# Reading an antibody interface with an Ltp family lipoprotein

The starting design is an antibody Fv set against an Ltp family lipoprotein from the Terrabacteria group. All structures and binding effects here are computed, not measured.

Target sequence: MRSQLVSFEKYSQEASDYAVDNAGIDYNKQALEKAKQYQDTLAMSPDAIRDQLVNFDKFTQEEADYAVANLK

Starting design: VH: QVQLQESGGGLVQPRGSLKLSCAASGFTFSDSFMNWVRQAPGKGLEWVARINTSYNDYATYYADSVRDRFTISRDDSQSMLYLQMNNLKTEDTGIYYCVRDADKGAMDYWGQGTTLTVSS VL: DIQLTQSPSSLAVSAGEKVTMNCKSSQNLIFELIGVYLLAWYRQKPGQSPKLLIYWASNRYSGVPDRFTGSGSGTDFTLTISSVQAEDLAVYYCKQRLNGPTFGGGTKLEIK

Here is the predicted structure of the unmutated complex.
Amino acid sequence: MRSQLVSFEKYSQEASDYAVDNAGIDYNKQALEKAKQYQDTLAMSPDAIRDQLVNFDKFTQEEADYAVANLK
Amino acid sequence: QVQLQESGGGLVQPRGSLKLSCAASGFTFSDSFMNWVRQAPGKGLEWVARINTSYNDYATYYADSVRDRFTISRDDSQSMLYLQMNNLKTEDTGIYYCVRDADKGAMDYWGQGTTLTVSS
Amino acid sequence: DIQLTQSPSSLAVSAGEKVTMNCKSSQNLIFELIGVYLLAWYRQKPGQSPKLLIYWASNRYSGVPDRFTGSGSGTDFTLTISSVQAEDLAVYYCKQRLNGPTFGGGTKLEIK
Repeated sequence: MRSQLVSFEKYSQEASDYAVDNAGIDYNKQALEKAKQYQDTLAMSPDAIRDQLVNFDKFTQEEADYAVANLK
Repeated sequence: QVQLQESGGGLVQPRGSLKLSCAASGFTFSDSFMNWVRQAPGKGLEWVARINTSYNDYATYYADSVRDRFTISRDDSQSMLYLQMNNLKTEDTGIYYCVRDADKGAMDYWGQGTTLTVSS
Repeated sequence: DIQLTQSPSSLAVSAGEKVTMNCKSSQNLIFELIGVYLLAWYRQKPGQSPKLLIYWASNRYSGVPDRFTGSGSGTDFTLTISSVQAEDLAVYYCKQRLNGPTFGGGTKLEIK
């Protein structure tokens, strides 16, 4: 997500940084939505989901922790 | 060693009720989705029900053939899985397996099964 | 519901022979989030409960002998036993998990 915005859209780094900052509001939500899919489809435990979100999906530890804490 | 031990099967008349139990050991029961799968005599496997964990408020799911007649439940403090079966029909006859979901989305441990016979 | 069709319904082979059996799904079984196919294979020996052999179409479950190989993609999947042994007398089931789980009808393997 983040790197793709830089490579294609605007010639200005400031415009790219602005787009990432606004999209960053949604990263906790995106992590949570993926966490739900891992849980519902693969029956992953919370610890396995946390590891998957960080190591495969490349979320931050904080985003993965938020996702696991809000699974319902 | 993961173990799943079903009990409570028997002979029941149509429209009767029966509750199956499954005792689990050798793993953290509260972390696993649990299922019931059945097998009619000489037939294939049919998924019956699933119960999720506390992270999903113990959400439950049922095959259409048993919806509104069967209730899956669990007791994490005792590591027990249950299936309450009401308004039983002859087509409910079969072996009922207690089954754990693995974190790969596969059913990795199955109990030995308990037999339900619904017959007049 | 996703339907799974297994073929053949039964077969008989001599010990040591190679066996191939198929499972066809009514829908692509891809789990897009990680790019795996949610198809598993189970062996049920006479009088016993099923045992997991293969998950994600091609991953051998722990402790399963390497004579068991799962393959395939999309809607077409294969279980191969490279050199059949006497204890492989069983019914083999495929199962999908992309949505509410469903099983194929089984392939019965007999040893001559």

Numbering runs sequentially along each chain. Binder residues are marked HC (heavy chain) or LC (light chain); unmarked residues belong to the target.

The light chain's CDR-L1 lies against the helical stretch from Lys34 to Leu42. CDR-H1 and CDR-H3 meet the adjoining loop at Ala43 and Met44, while CDR-H2 reaches Gln39, Pro46, Leu71 and Lys72. Each round modifies the current lead, initially this design, and is compared with it.

## Round 1

What does LC F31V do in CDR-L1, where LC Phe31 rests against Gln37, Tyr38, Thr41 and Leu42?

Result: Computed binding drops sharply, and no reliable pose emerges. Valine is probably too small to cover the helical surface that the ring spans.

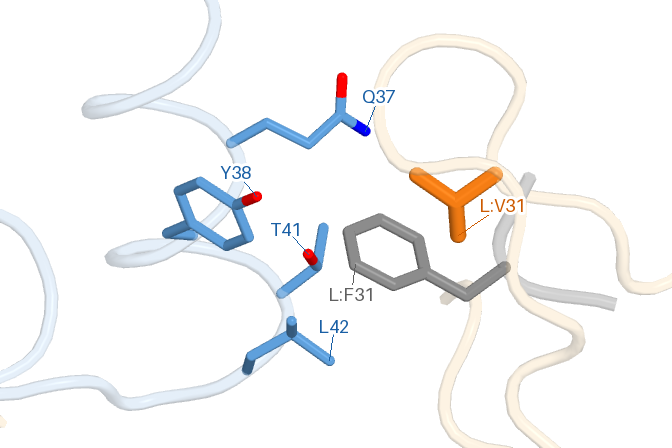
LC F31V beside Gln37, Tyr38, Thr41 and Leu42, with the old side chain gray, the new one orange and target residues blue. Here and below, any dashes link polar atoms that lie close in one sampled model; the text follows the consensus of the predictions, so the two can differ.

## Round 2

LC Leu33, also in CDR-L1, touches Lys34, Gln37 and Tyr38. How does LC L33I fare?

Result: It ranks about level, so the lead stays. Isoleucine keeps the same partners, suggesting that either hydrophobic shape fits.

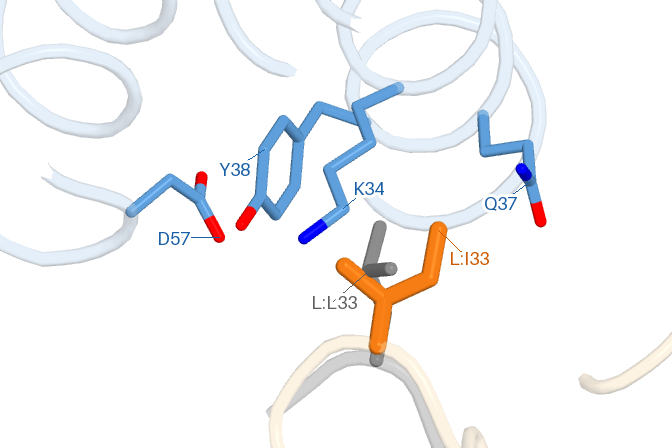
LC L33I with Lys34, Gln37, Tyr38 and Asp57.

## Round 3

HC Asp103 in CDR-H3 lies against Met44, and LC Ile34 in CDR-L1 against Tyr38 and Phe56. What follows from HC D103G together with LC I34M?

Result: Computed binding goes up, and the pair enters the current lead. Methionine keeps both aromatic partners, glycine only grazes Leu42, Ala43 and Met44, and HC Lys104 gains a backbone-to-backbone hydrogen bond with Leu42. Glycine may let the loop settle closer, but neither replacement can take the credit alone.

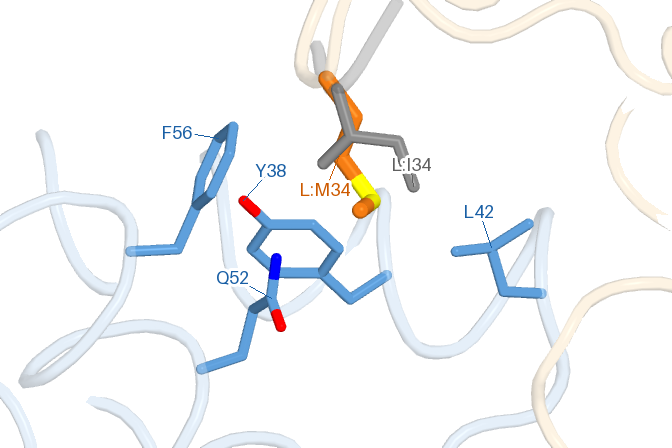
LC I34M with Tyr38, Leu42, Gln52 and Phe56.

## Round 4

HC Asn52 in CDR-H2 has no lasting contact with the target. What does HC N52R change?

Result: The calculation favors it, and it is carried forward. Arginine packs against Asp40 and forms a salt bridge with it. Its length and positive charge likely engage an acid that asparagine leaves unused.

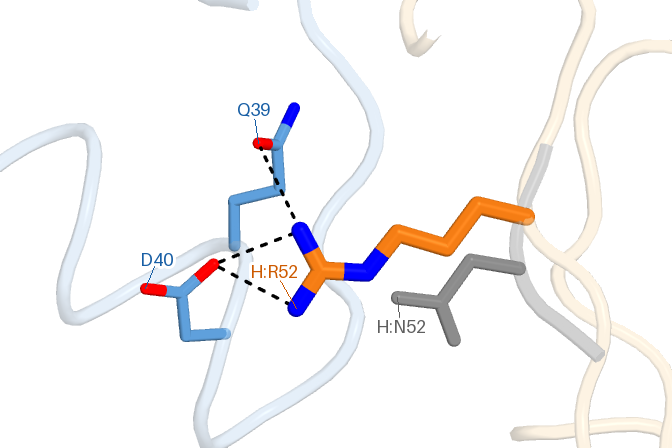
HC N52R with Gln39 and Asp40.

## Round 5

HC Gly103 brushes Leu42, Ala43 and Met44, while LC Met34 contacts Tyr38 and Phe56. What happens when HC G103D and LC M34I restore the original residues?

Result: The variant ranks lower and is dropped. Aspartate returns to Met44 and isoleucine keeps both aromatic partners, but HC Lys104 loses its backbone bond to Leu42. That bond may underlie the preference for the glycine and methionine pair.

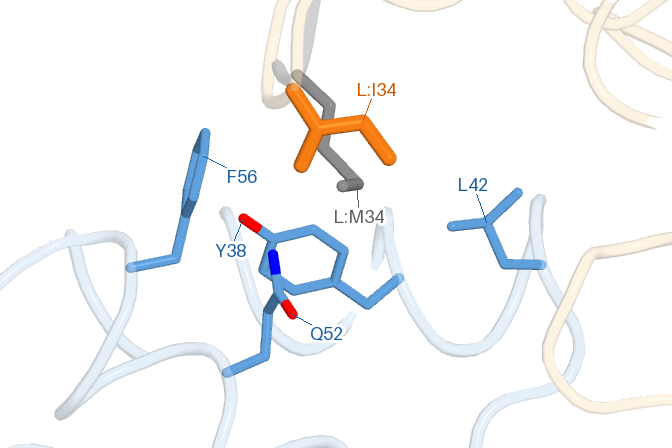
LC M34I with Tyr38, Leu42, Gln52 and Phe56.

## Round 6

In the current lead, LC Arg97 of CDR-L3 only skims Thr41 and Ala43. How is LC R97Y judged?

Result: It is expected to hurt binding, so arginine stays. Tyrosine makes slight contact with Thr41 and Leu42, and the salt bridge from HC Asp57 to Lys72 disappears. A stiff, neutral ring may suit this spot poorly, though the contacts leave the cause uncertain.

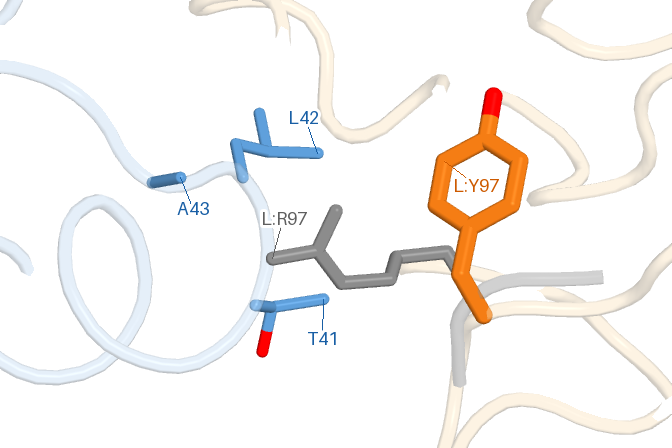
LC R97Y with Thr41, Leu42 and Ala43.

## Round 7

What does LC F31H do where LC Phe31 covers Gln37, Tyr38, Thr41 and Leu42?

Result: The calculation strongly disfavors it and yields no trustworthy pose. Histidine is aromatic but smaller and more polar. Together with valine, it suggests this site needs both size and hydrophobicity.

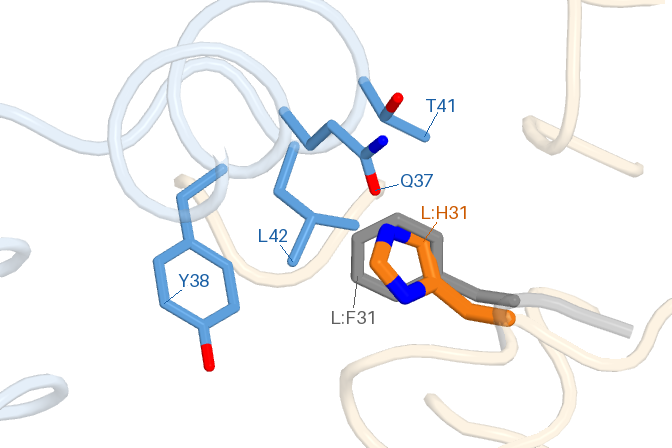
LC F31H with Gln37, Tyr38, Thr41 and Leu42.

## Round 8

LC Arg97 lightly touches Thr41 and Ala43. What comes of LC R97K?

Result: Computed binding is essentially unchanged, and the lead stands. Lysine hydrogen-bonds to the backbone of Asp40 and Thr41 without a net gain. A flexible, positive side chain seems to suit this position.

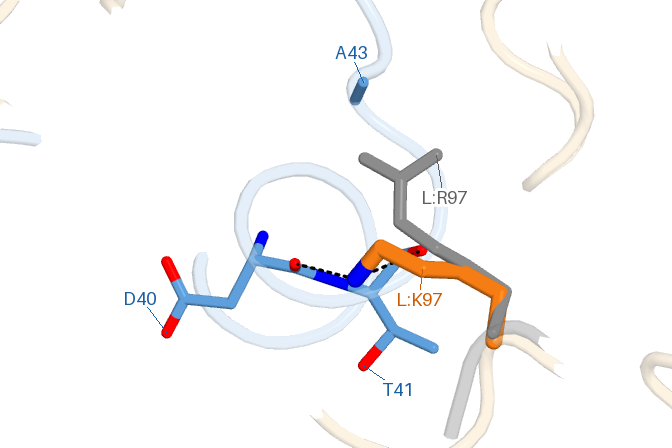
LC R97K with Asp40, Thr41 and Ala43.

## Round 9

HC Ala102 in CDR-H3 makes no steady contact with the target. What is the effect of HC A102D?

Result: This replacement ranks higher and joins the current lead. Aspartate has no steady partner on the target either, so contacts do not explain the gain. An effect on loop shape or overall charge is possible.

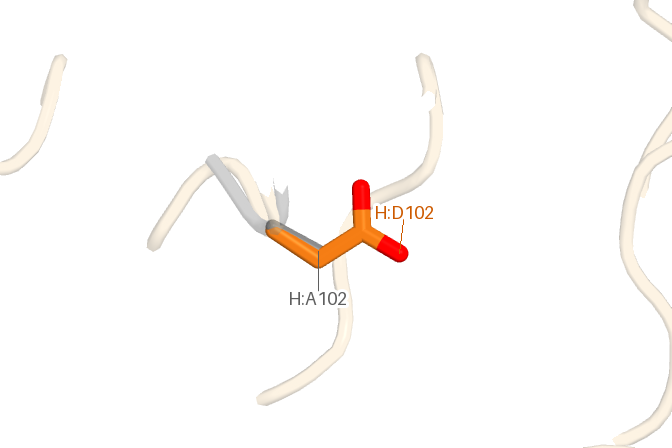
HC A102D, with no target residue close enough to draw.

## Round 10

How does LC N99S fare in CDR-L3, where LC Asn99 has no regular target partner?

Result: The ranking hardly moves, and asparagine is kept. Serine also stays clear of the target, which probably explains the indifference.

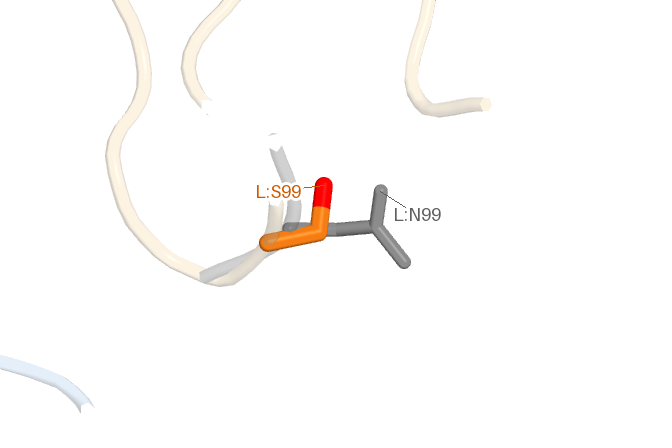
LC N99S, with no target residue within drawing range.

## Round 11

HC Gly103 grazes Leu42, Ala43 and Met44. What does HC G103L do there?

Result: Computed binding goes down, so glycine remains. Leucine packs against Met44, but the backbone bond between HC Lys104 and Leu42 is lost. Aspartate shows the same pattern, suggesting that a side chain here, charged or hydrophobic, hinders the loop's approach.

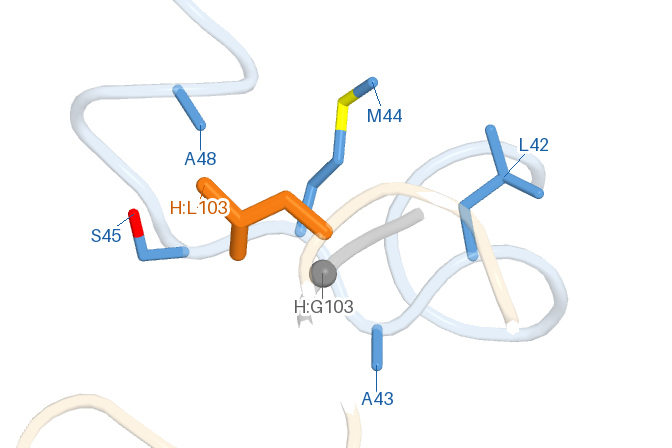
HC G103L with Leu42, Ala43, Met44, Ser45 and Ala48.

## Round 12

LC Val36 in CDR-L1 has no persistent target contact. What follows from LC V36I?

Result: The calculation has no clear preference, and the lead is unchanged. Isoleucine gains no contact, so its extra carbon apparently adds nothing to the interface.

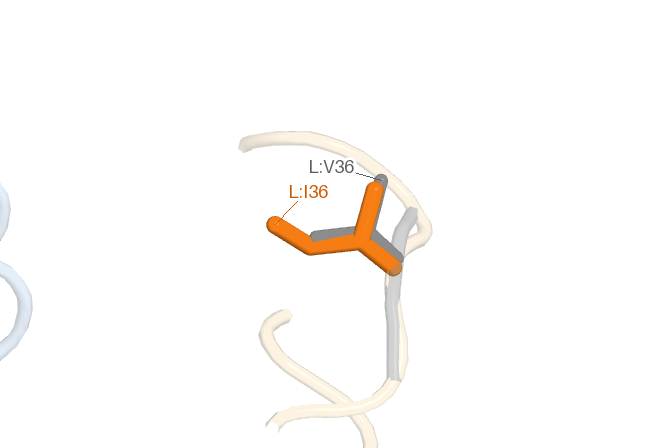
LC V36I, with no target residue near enough to show.

## Round 13

HC Asp57 in CDR-H2 forms a salt bridge with Lys72. How does HC D57Y compare?

Result: It ranks about the same and is not adopted. Tyrosine gives up the bridge and finds no steady substitute. This ion pair therefore seems to contribute little, and its loss is unlikely to explain round 6.

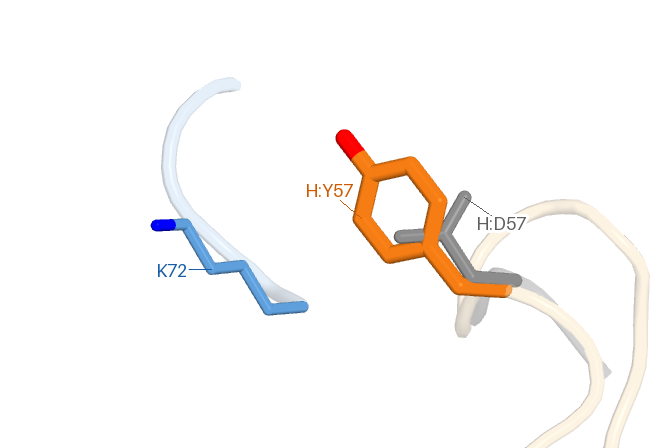
HC D57Y with Lys72.

## Round 14

HC Phe33 in CDR-H1 sits against Gln39 and Ala43. What does HC F33A do?

Result: The variant ranks far lower and is discarded. Alanine scarcely reaches Ala43, HC Asp101 loses its contact there, and both HC Lys104 and HC Gly105 lose their backbone bonds to Leu42. HC Arg52 picks up packing and a hydrogen bond with Gln39, without compensating. The ring probably helps seat CDR-H3 as well as covering the target.

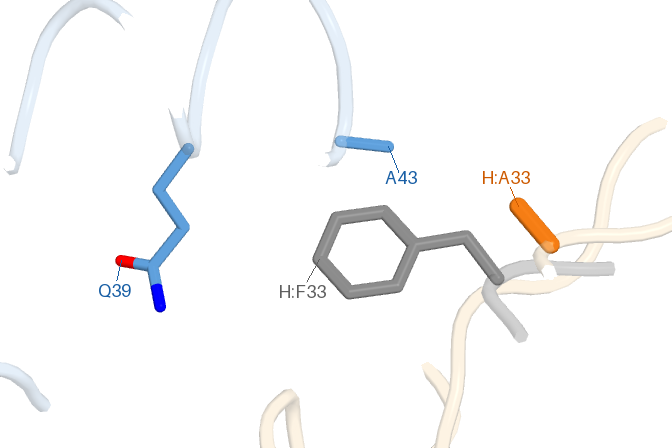
HC F33A with Gln39 and Ala43.

## Round 15

Neither LC Val36 nor LC Asn99 has a steady target contact. What happens when LC V36I and LC N99S are combined?

Result: Computed binding stays about level, as does the lead. Both new residues remain off the target, consistent with their separate rounds.

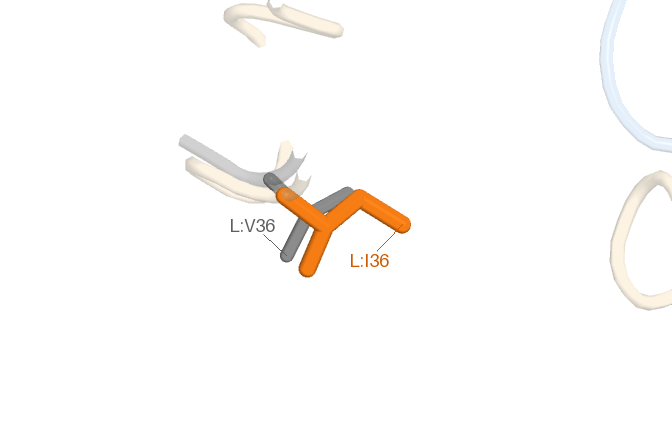
LC V36I, with no target residue in range to draw.

## Round 16

HC Gly105 in CDR-H3 shares a backbone hydrogen bond with Leu42. How does HC G105S fare?

Result: It is disfavored by the calculation, and glycine is retained. Serine keeps the bond and adds packing against Leu42, so lost contacts are not the explanation. Even a small side chain may crowd the site or strain the loop.

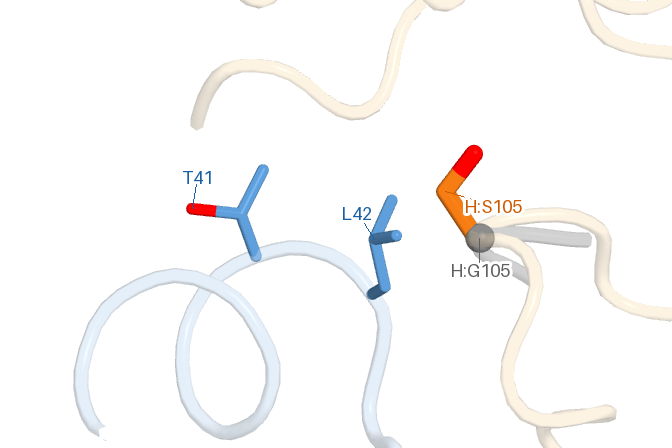
HC G105S with Thr41 and Leu42.

## Round 17

HC Phe33 contacts Gln39 and Ala43, and LC Leu33 contacts Lys34, Gln37 and Tyr38. What comes of HC F33N with LC L33Q?

Result: Computed binding falls steeply, with no dependable pose, and the lead is kept. Both replacements put polar amides at hydrophobic packing positions. Round 14 makes the missing ring a plausible cause, but the two effects cannot be separated.

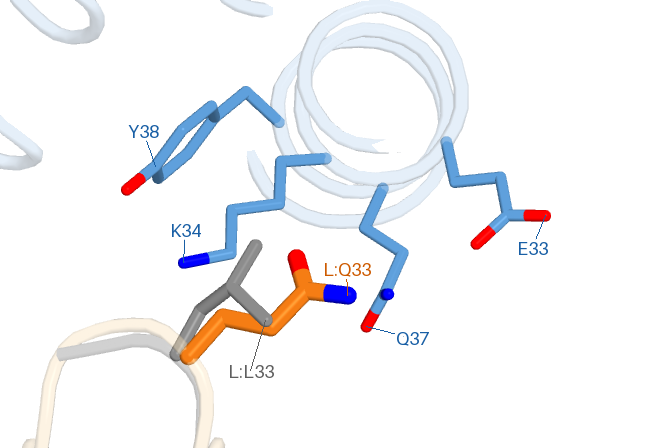
LC L33Q, laid onto the earlier design's pose, with Glu33, Lys34, Gln37 and Tyr38.

## What this target wants from a binder

The best design carries HC N52R, HC A102D, HC D103G and LC I34M. It ranks far higher than the start and has a confidently predicted interface.

Final design: VH: QVQLQESGGGLVQPRGSLKLSCAASGFTFSDSFMNWVRQAPGKGLEWVARIRTSYNDYATYYADSVRDRFTISRDDSQSMLYLQMNNLKTEDTGIYYCVRDDGKGAMDYWGQGTTLTVSS VL: DIQLTQSPSSLAVSAGEKVTMNCKSSQNLIFELMGVYLLAWYRQKPGQSPKLLIYWASNRYSGVPDRFTGSGSGTDFTLTISSVQAEDLAVYYCKQRLNGPTFGGGTKLEIK

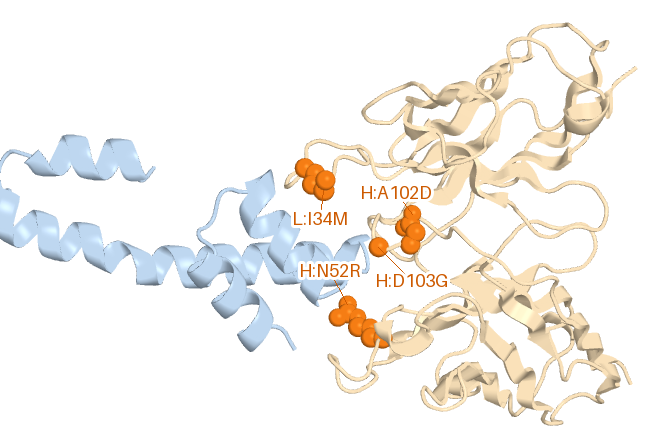
The final complex, with the target pale blue, the binder pale orange and side chains that differ from the start as orange spheres.

The predictions favor two large hydrophobic rings: LC Phe31 over the helix from Gln37 to Leu42, and HC Phe33 against Gln39 and Ala43. Leucine or isoleucine serves at LC 33, while LC Met34, introduced only alongside HC Gly103, covers Tyr38 and Phe56. HC Tyr55, HC Asn56 and LC Leu38 also make contacts but remain untested.

In CDR-H3, the calculations prefer glycine at HC 103 and HC 105, with HC Lys104 and HC Gly105 bonding to the backbone of Leu42. Aspartate is favored at HC 102 for reasons unclear. Arginine at HC 52 supplies a useful salt bridge to Asp40, whereas the bridge to Lys72 appears dispensable. LC 97 accepts arginine or lysine.

The predictions argue against smaller or more polar replacements for either phenylalanine, side chains at the two glycines, and tyrosine at LC 97.